# Editing a minibinder against a Bacteroidota YceI-like protein

The starting design is a helical minibinder of 94 residues, modelled against a loop-rich patch of a lipid/polyisoprenoid-binding YceI-like domain-containing protein from Bacteroidota. Every structure and binding outcome here comes from computation, not experiment.

Target: MDKNLIYFLLILLFSSNVSINAQNFKVKEGTVSFKAKMPLNSYIGKSDDLQGAIDFKDGTLTFSVPVKSIKTDNEKRDGHMYELVKAEKNPNVFFEGEFIEDFNFEEKATQTLNVKGDFTLAGVTRKITIPIALKLVSEDTFQLIASWSLLITDYNLERPSIAFIKVNDKHDLSVEAILKKE

Starting design: SLIEFSEEQKEMIETVFGQLEEILDNGNLELLKEVIEFQLGNVSLELITSMFAYYFSQHPDLEKIEKLLEVAAEVLGLSEEEKEEVMEAVEAAQ

Structure prediction before any mutation:
Amino acid sequence: MDKNLIYFLLILLFSSNVSINAQNFKVKEGTVSFKAKMPLNSYIGKSDDLQGAIDFKDGTLTFSVPVKSIKTDNEKRDGHMYELVKAEKNPNVFFEGEFIEDFNFEEKATQTLNVKGDFTLAGVTRKITIPIALKLVSEDTFQLIASWSLLITDYNLERPSIAFIKVNDKHDLSVEAILKKE
Amino acid sequence: SLIEFSEEQKEMIETVFGQLEEILDNGNLELLKEVIEFQLGNVSLELITSMFAYYFSQHPDLEKIEKLLEVAAEVLGLSEEEKEEVMEAVEAAQ
């Protein structure tokens, strides 16, 4: 048997083993929140129903949260929020994107990476870039944290108001998630 | 203890409480409750107390203070003890 053929076969075996480490991870636990501000007050909307996946082989991310899973601890305000975004027609907030930078699986510390993609809210889609913090906490588990902001008028939403007192256009958003290998 | 407000915060308090006072004067109690919940619904008792004390130190009117605080206590779920605490702070600021 030719030594060059044996060496070639060994290289192929090692190459295939490297690709096995880049796999699909799905949200096991995930919390999303937003903070809305007005002149003398603020409130938080929160959901524990984040769904999504990261495919490290393709470098893609998908996330969604049901609009009606988002609560502000005020049922009247929740109802107004659902009407504002037309939740019956637009039942989910979506993000679909890709990594700009590659994750380094050799690094055990948290890595901050930029993702670029389509964010859909209230039936309006905008391309955004979000910095995400990812940590590989075991071979099968990632921690994800992200924070960013948006202007609700960019999604064709009117600023909620009562008696001419308006909620601030800028909303601060955050995500915390644990993702598990499938 | 009472919070000291910046000039910008004082302007915001004047605007919001001035509107509450006008709505109260017009007798629109349903709108008054809505604005109170909208603006004050997630605000701490310390901050509510400080804002009442500040505003009514600038705009003394015992009858309006009592009426407005009664509505605010109902909307915000203040106990009688908490309502009394606010009123004492307002009176001390006079």
């Amino acid at each position: 048997m030719d030594k060059n053929l044996i060496y070639f076969l060994l290289i192929l075996l090692f190459s295939s083993n490297v690709s096995i480490n880049a796999q699909n991870f799905k949200v096991k636990e995930g919390t999303v929140s937003f903070k809305a501000k007005m002149p003398l007050n603020s409130y938080i909307g929160k959901s524990d129903d984040l769904q999504g996946a990261i495919d490290f082989k393709d470098g893609t991310l998908t996330f969604s949260v049901p609009v009606k899973s988002i609560k502000t601890d005020n049922e009247k305000r929740d109802g107004h929020m659902y009407e504002l975004v037309k939740a019956e027609k637009n039942p989910n907030v979506f993000f679909e994107g890709e990594f700009i930078e590659d994750f380094n699986f050799e690094e055990k510390a948290t890595q901050t990476l930029n993702v670029k993609g389509d964010f859909t809210l209230a039936g309006v889609t905008r391309k955004i870039t979000i910095p995400i913090a990812l940590k590989l906490v075991s071979e099968d588990t990632f921690q994800l944290i992200a924070s960013w902001s948006l202007l609700i008028t960019d999604y064709n939403l009117e600023r909620p108001s009562i008696a001419f007192i308006k909620v601030n256009d800028k909303h601060d958003l955050s995500v915390e998630a644990i993702l598990k290998k499938e | 203890s009472l919070i000291e407000f910046s000039e910008e915060q004082k302007e915001m308090i004047e605007t919001v409480f001035g509107q509450l006072e006008e709505i109260l004067d017009n007798g629109n109690l349903e709108l008054l409750k809505e604005v109170i919940e909208f603006q004050l619904g997630n605000v701490s008792l310390e901050l509510i107390t400080s804002m009442f004390a500040y505003y009514f130190s600038q705009h003394p009117d015992l009858e309006k203070i009592e009426k407005l605080l009664e509505v605010a206590a109902e909307v915000l779920g203040l106990s009688e003890e908490e309502k009394e605490e606010v009123m004492e702070a307002v009176e001390a600021a006079q």

On binder helix 1, Met12 rests on target Pro39, Val16 and Phe17 meet target Leu40, and Gln19 reaches target Ala163 and Ile165. On helix 2, Phe38 nestles among target Met38, Ser161, Ile162, Ile165 and Val167, while Gln39 hydrogen-bonds to the backbone of target Leu40. Met51 on helix 3 also touches that leucine.

Each step is compared with the reference, the best design so far. Target residues are labelled as such, and all others are the binder's.

## Step 1: V35A, F38A, Q39N

Together, V35A, F38A and Q39N are expected to weaken binding. All three shorten helix 2 side chains that face the target, and the variant cannot be placed reliably. Losing the broad nonpolar surface of Phe38 is a plausible cause, though that edit is not tested alone. The starting design remains the reference.

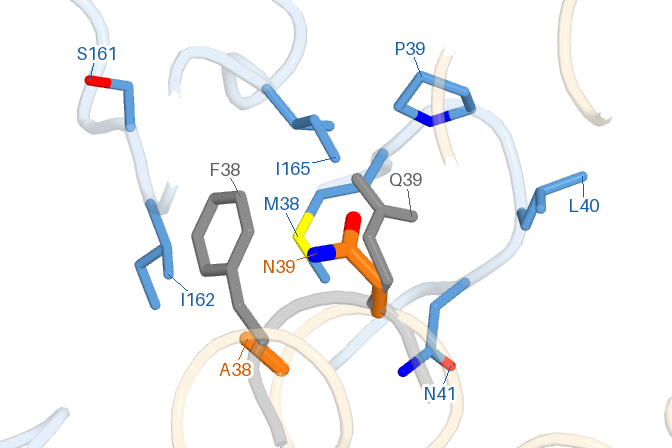
F38A and Q39N near target Met38, Leu40, Ile162 and Ile165, with old side chains gray, new ones orange and target residues blue. In every panel, a dashed line is a polar contact in that particular model; only those that persist from model to model count as bonds in the text.

## Step 2: E34M, F38I, G41Q

There is reason to expect that E34M, F38I and G41Q make binding weaker. In the reference, Glu34 and Phe38 lie against target Ile162, and loop residue Gly41 grazes target Asn41. No dependable pose emerges for the variant. Branched isoleucine may fill the ring's space poorly, but either other edit could contribute. None is kept.

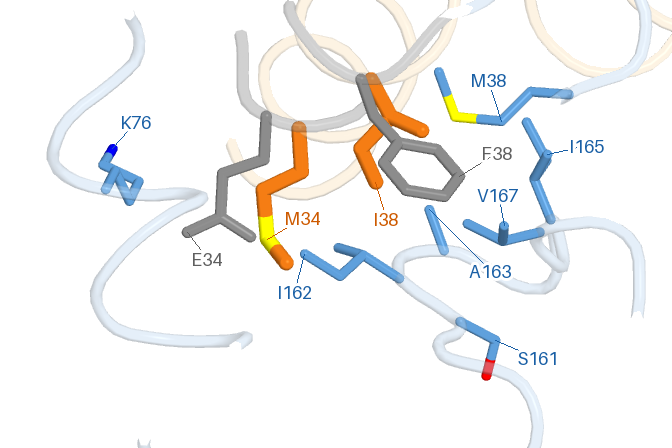
F38I and E34M beside target Met38, Ile162, Ile165 and Val167.

## Step 3: I3K, N42D

If I3K and N42D are introduced, binding is predicted to improve. Asn42, in the loop after helix 2, only brushes the target, whereas Asp42 forms a salt bridge with target Arg77 and hydrogen-bonds to target Asn41 through both side chain and backbone. Position 3 makes no lasting contact either way, so the new negative charge is the likelier explanation. Elsewhere, binder Leu40 gains contact with target Leu40, while Gln19 and Gln39 each lose an interaction. Both edits enter the reference.

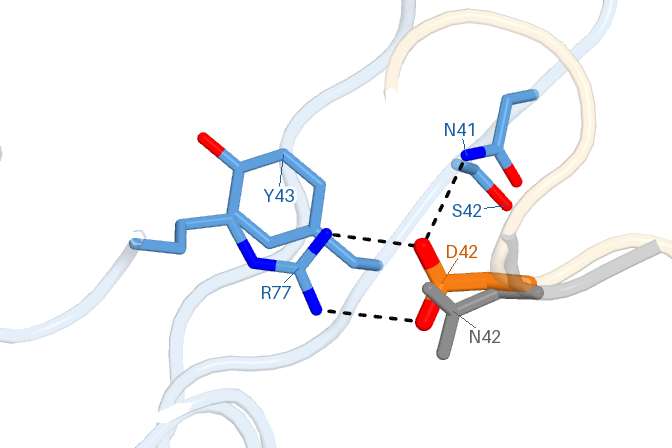
N42D with target Asn41, Ser42, Tyr43 and Arg77.

## Step 4: L31G, E34M

As modelled, L31G with E34M is a large loss for binding. Leu31 skims target Ile162 and Glu34 leans on it, but the variant's placement is uncertain. Glycine tends to destabilize helices and may loosen helix 2, although E34M is not cleared. The reference stands.

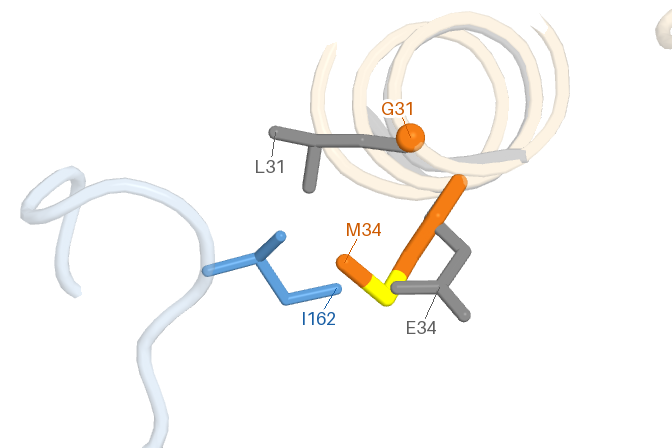
E34M and L31G near target Ile162, with the variant laid onto the earlier design's pose.

## Step 5: F17V, D42R

If we introduce F17V and D42R, the prediction is much looser binding, with no trustworthy pose. Arginine puts a positive charge where Asp42 pairs with target Arg77, which would likely repel. Valine also offers target Leu40 less surface than Phe17 does. Both edits are dropped.

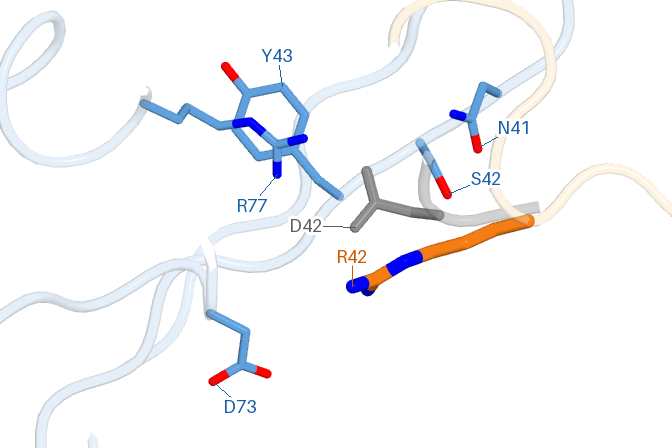
D42R near target Asn41, Asp73 and Arg77.

## Step 6: M12I, L31I, L40M

With M12I, L31I and L40M, the modelled binder appears to bind less tightly. Ile12 keeps target Pro39 and adds target Leu40, and position 31 stays peripheral. However, Met40 and Phe17 come away from target Leu40, and Gln19 from target Ile165. These losses may outweigh the gain, and the reference is unchanged.

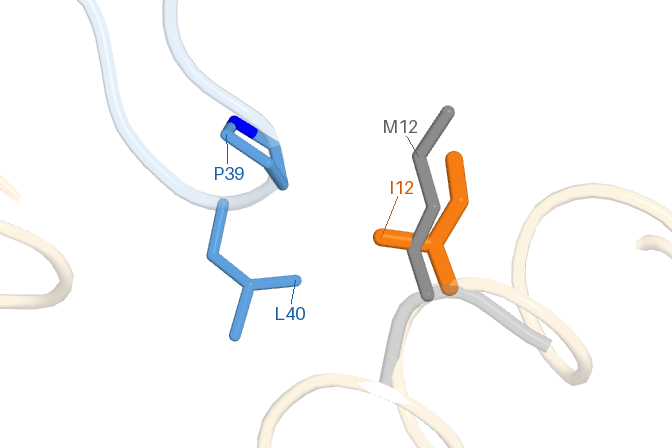
M12I beside target Pro39 and Leu40.

## Step 7: Q39L, V43D

Q39L and V43D are expected to weaken binding sharply, and the variant finds no settled position. Leucine cannot reproduce the side-chain hydrogen bond from Gln39 to the backbone of target Leu40. Aspartate brings a charge, possibly without a partner, to where Val43 touches target Asn41. Either could matter, and neither is retained.

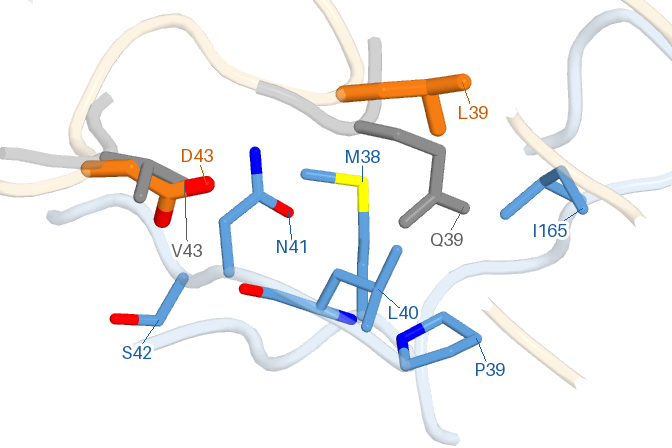
Q39L and V43D near target Leu40, Asn41 and Ile165.

## Step 8: E37L, L40K, D42S

There is reason to expect weaker binding from E37L, L40K and D42S. Ser42 still hydrogen-bonds to target Asn41 but loses the salt bridge to target Arg77. The binder shifts: Leu37 and Lys40 make backbone hydrogen bonds with target Asn74, previously Glu37's partner, while Phe5 and Gln9 replace Val16, Phe17 and binder Leu40 against target Leu40. The new contacts apparently fail to compensate, so the edits are discarded.

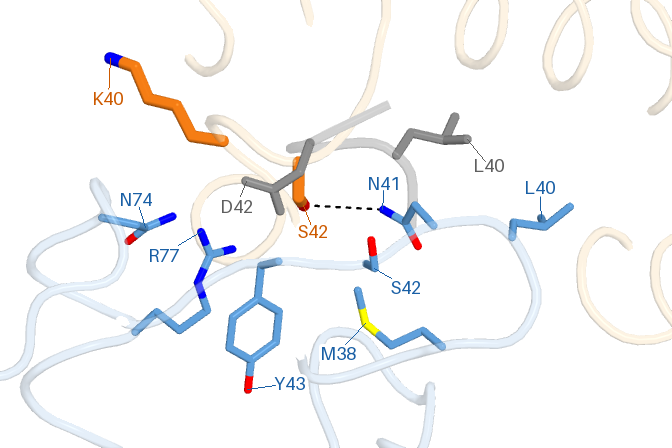
D42S and L40K with target Leu40, Asn41, Asn74 and Arg77.

## Step 9: Q19E, V43N

If Q19E and V43N are introduced, predicted binding stays about the same. Glu19 gives up Gln19's hydrogen bond to the backbone of target Ala163, and both it and Phe38 lose target Ile165. Asn43 trades valine's contact with target Asn41 for a hydrogen bond to the backbone of target Leu40. The effects may cancel, and the reference stays.

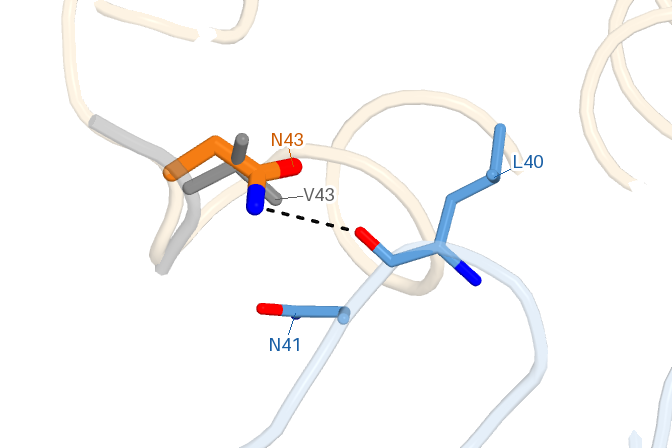
V43N beside target Leu40 and Asn41.

## Step 10: M12V, E34Y

By the computed account, M12V with E34Y is a heavy loss for binding. Valine may fall short of target Pro39, which Met12 reaches, and tyrosine may crowd target Ile162, where Glu34 sits. Without a credible pose, both ideas remain guesses. The pair is set aside.

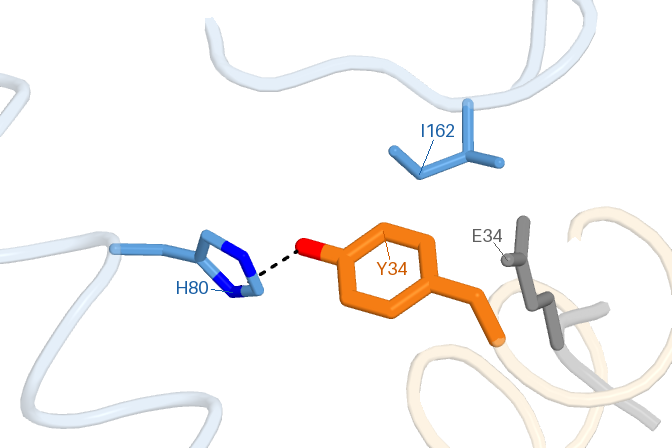
E34Y near target His80 and Ile162.

## Step 11: M12F, D42L

If we introduce M12F and D42L, we can expect far looser binding. The variant has no reliable placement, but leucine's side chain can neither pair with target Arg77 nor hydrogen-bond to target Asn41. A rigid ring beside target Pro39 may add to the cost. Neither edit carries forward.

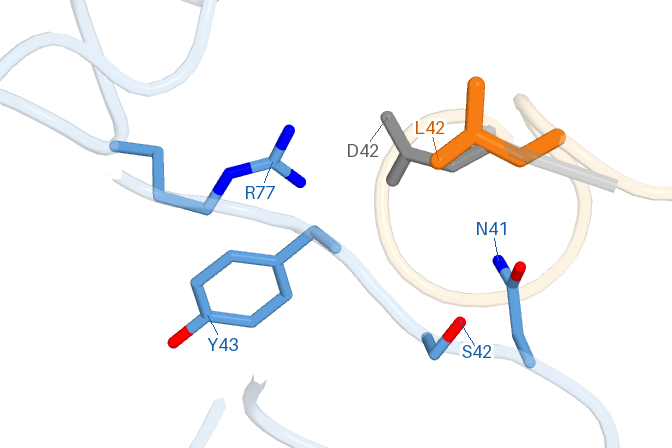
D42L with target Asn41, Ser42, Tyr43 and Arg77.

## Step 12: K3F, F17M

With K3F and F17M, the binder is predicted to bind much less tightly, and its pose is unresolved. Flexible methionine may cover target Leu40 less well than the Phe17 ring. Lys3 has no persistent target contact, so the interface does not explain any part K3F plays. The reference holds.

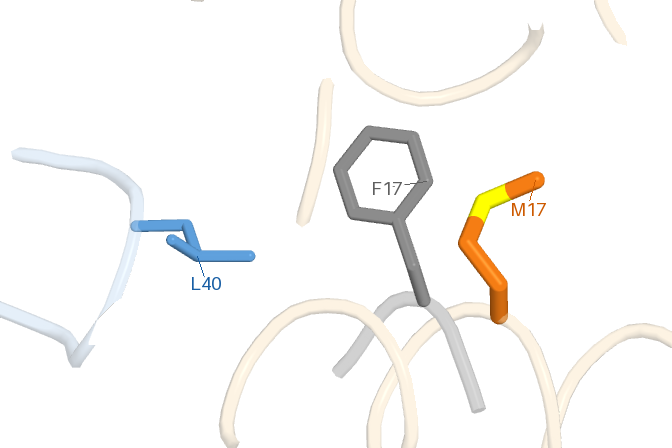
F17M beside target Leu40.

## Step 13: Q19V, Q39N

Q19V and Q39N are expected to improve binding. Both new residues keep contact with target Ile165, while the glutamines' hydrogen bonds to the backbones of target Ala163 and Leu40 disappear. Nonpolar valine may suit that isoleucine, but the contacts do not clearly explain the gain. Both edits join the reference.

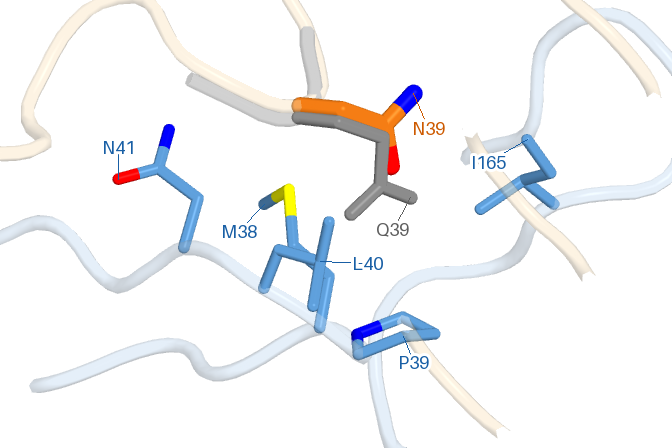
Q39N near target Met38, Leu40 and Ile165.

## Step 14: N39T, G41Q, D42Q

There is reason to expect that N39T, G41Q and D42Q make binding much weaker. Thr39 stays on target Ile165, and Gln41 adds hydrogen bonds with target Asn41 and Asn74. Yet neutral Gln42 reduces the salt bridge with target Arg77 to a hydrogen bond, and both it and Phe38 lose their bonds to target Asn41. This again suggests that the charge at 42 matters. The edits are dropped.

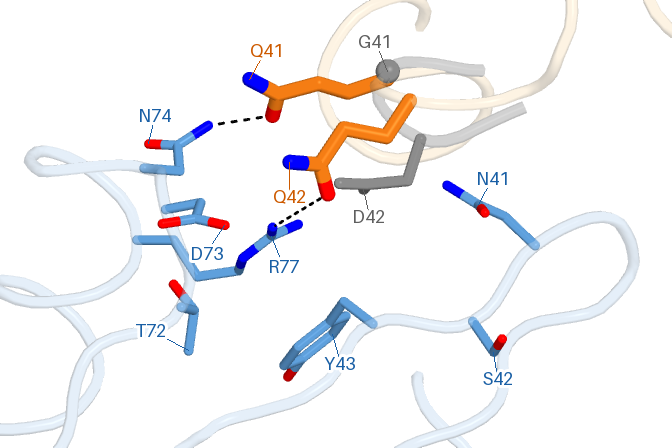
D42Q and G41Q with target Asn41, Asn74 and Arg77.

## Step 15: T15M, N39Q, V43N

If T15M, N39Q and V43N are introduced, computed binding improves. Thr15 has no stable contact, but the longer Met15 spans target Pro39 and Ile165. Restored Gln39 reaches target Met38, and both it and Asn43 hydrogen-bond to the backbone of target Leu40, which Asn39 and Val43 do not. Any of these could contribute, and all three edits enter the reference.

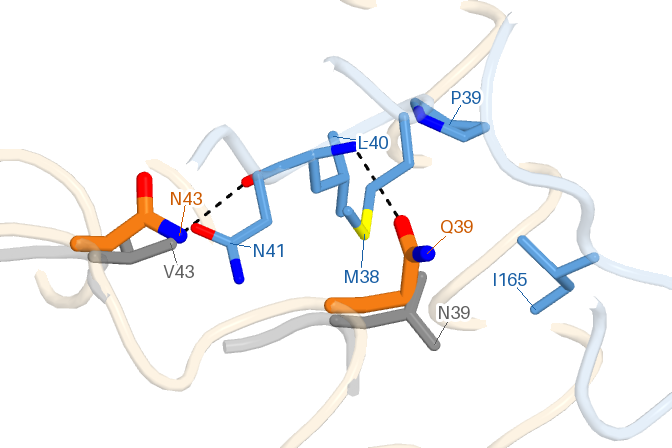
N39Q and V43N near target Met38, Leu40, Asn41 and Ile165.

## Step 16: M12F, M51Q

As predicted, the combination of M12F and M51Q is a major loss for binding. Phe12 extends from target Pro39 to target Leu40, which Phe5 and Gln9 now also touch. Meanwhile Val16 and Phe17 lose that leucine and Met15 loses the proline, as if the ring displaces its neighbours. Gln51 still meets target Leu40, but is more polar than methionine. The reference is retained.

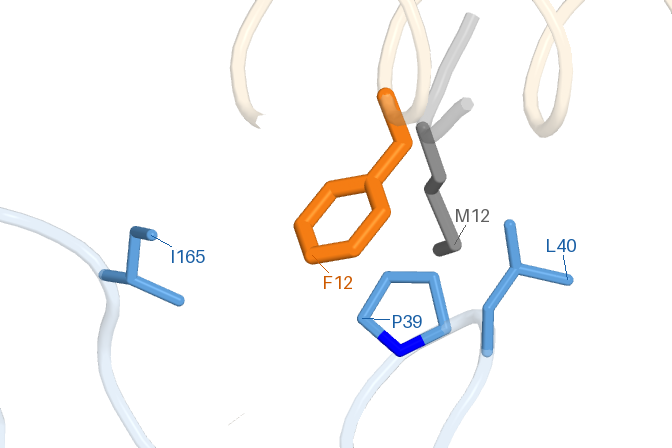
M12F beside target Pro39, Leu40 and Ile165.

## Step 17: M15T, V19Q, L40F

If we introduce M15T, V19Q and L40F, modelled binding becomes far looser. Thr15 abandons target Pro39 and Ile165, and Gln19 touches target Phe164 instead of that isoleucine. Phe40 and Phe17 both miss target Leu40, and hydrogen bonds from Glu37 and the Asp42 backbone vanish. Thinner nonpolar coverage is a likely factor. None of the edits is kept.

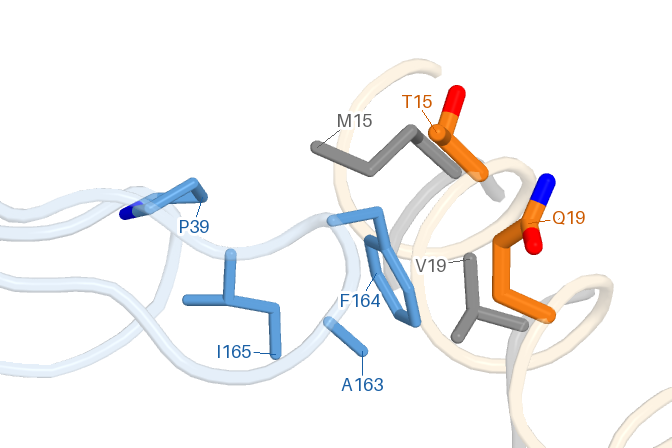
V19Q and M15T with target Pro39, Ala163, Phe164 and Ile165.

## Step 18: S44N, M51Y

With S44N and M51Y, the modelled binder appears to bind more tightly. Tyr51 preserves methionine's contact with target Leu40 and adds a hydrogen bond to its backbone, as a ring bearing a hydroxyl can. Loop position 44 has no regular contact before or after, making M51Y the likelier contributor. Both edits are kept.

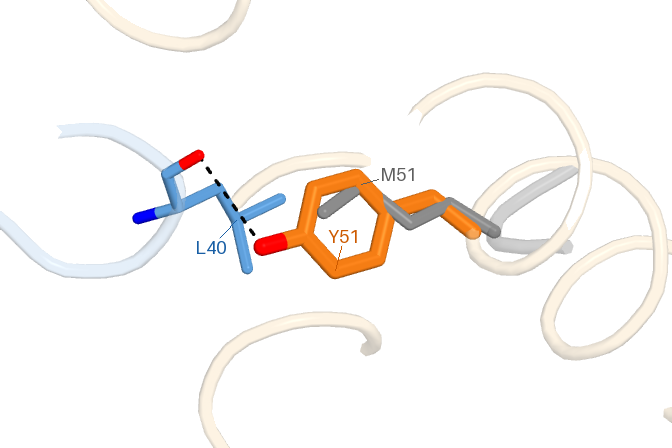
M51Y beside target Leu40.

## The resulting design

The best design is that of step 18, predicted to bind far better than the start and with a confidently modelled interface. It carries I3K, T15M, Q19V, N42D, V43N, S44N and M51Y.

Final design: SLKEFSEEQKEMIEMVFGVLEEILDNGNLELLKEVIEFQLGDNNLELITSYFAYYFSQHPDLEKIEKLLEVAAEVLGLSEEEKEEVMEAVEAAQ

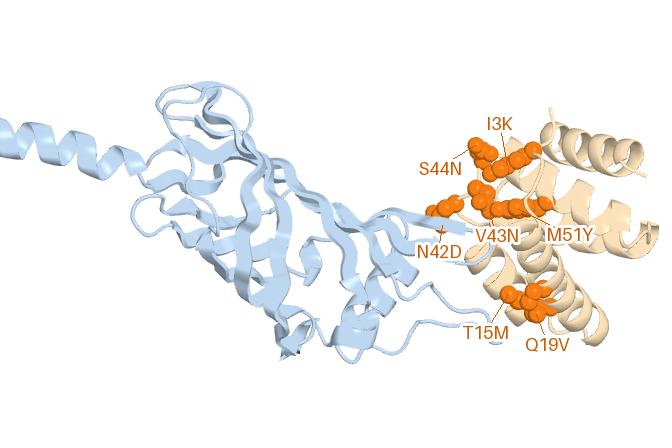
The whole final complex, with the target pale blue, the binder pale orange and side chains that differ from the start as orange spheres.

## What this target wants from a binder

The predictions favor nonpolar cover over two target loops, though grouped edits make each residue's role an inference. Met12 and Met15 cover target Pro39, and Val16, Phe17 and binder Leu40 surround target Leu40. Met15, Val16 and Val19 meet target Ile165, while aromatic Phe38 spans target Met38, Ile162, Ile165 and Val167.

They also favor well-placed polar groups, especially a negative Asp42 facing target Arg77 and Asn41. The amides of Gln39 and Asn43 and the hydroxyl of Tyr51 suit the backbone of target Leu40, although asparagine at 39 also appears in an improved design.

The predictions disfavor combinations that remove or reverse the charge at 42, replace Phe17 or Phe38, or exchange Met12, Glu34 or binder Leu40, even for nonpolar side chains. Added bulk fares best where it extends the existing contacts without displacing them.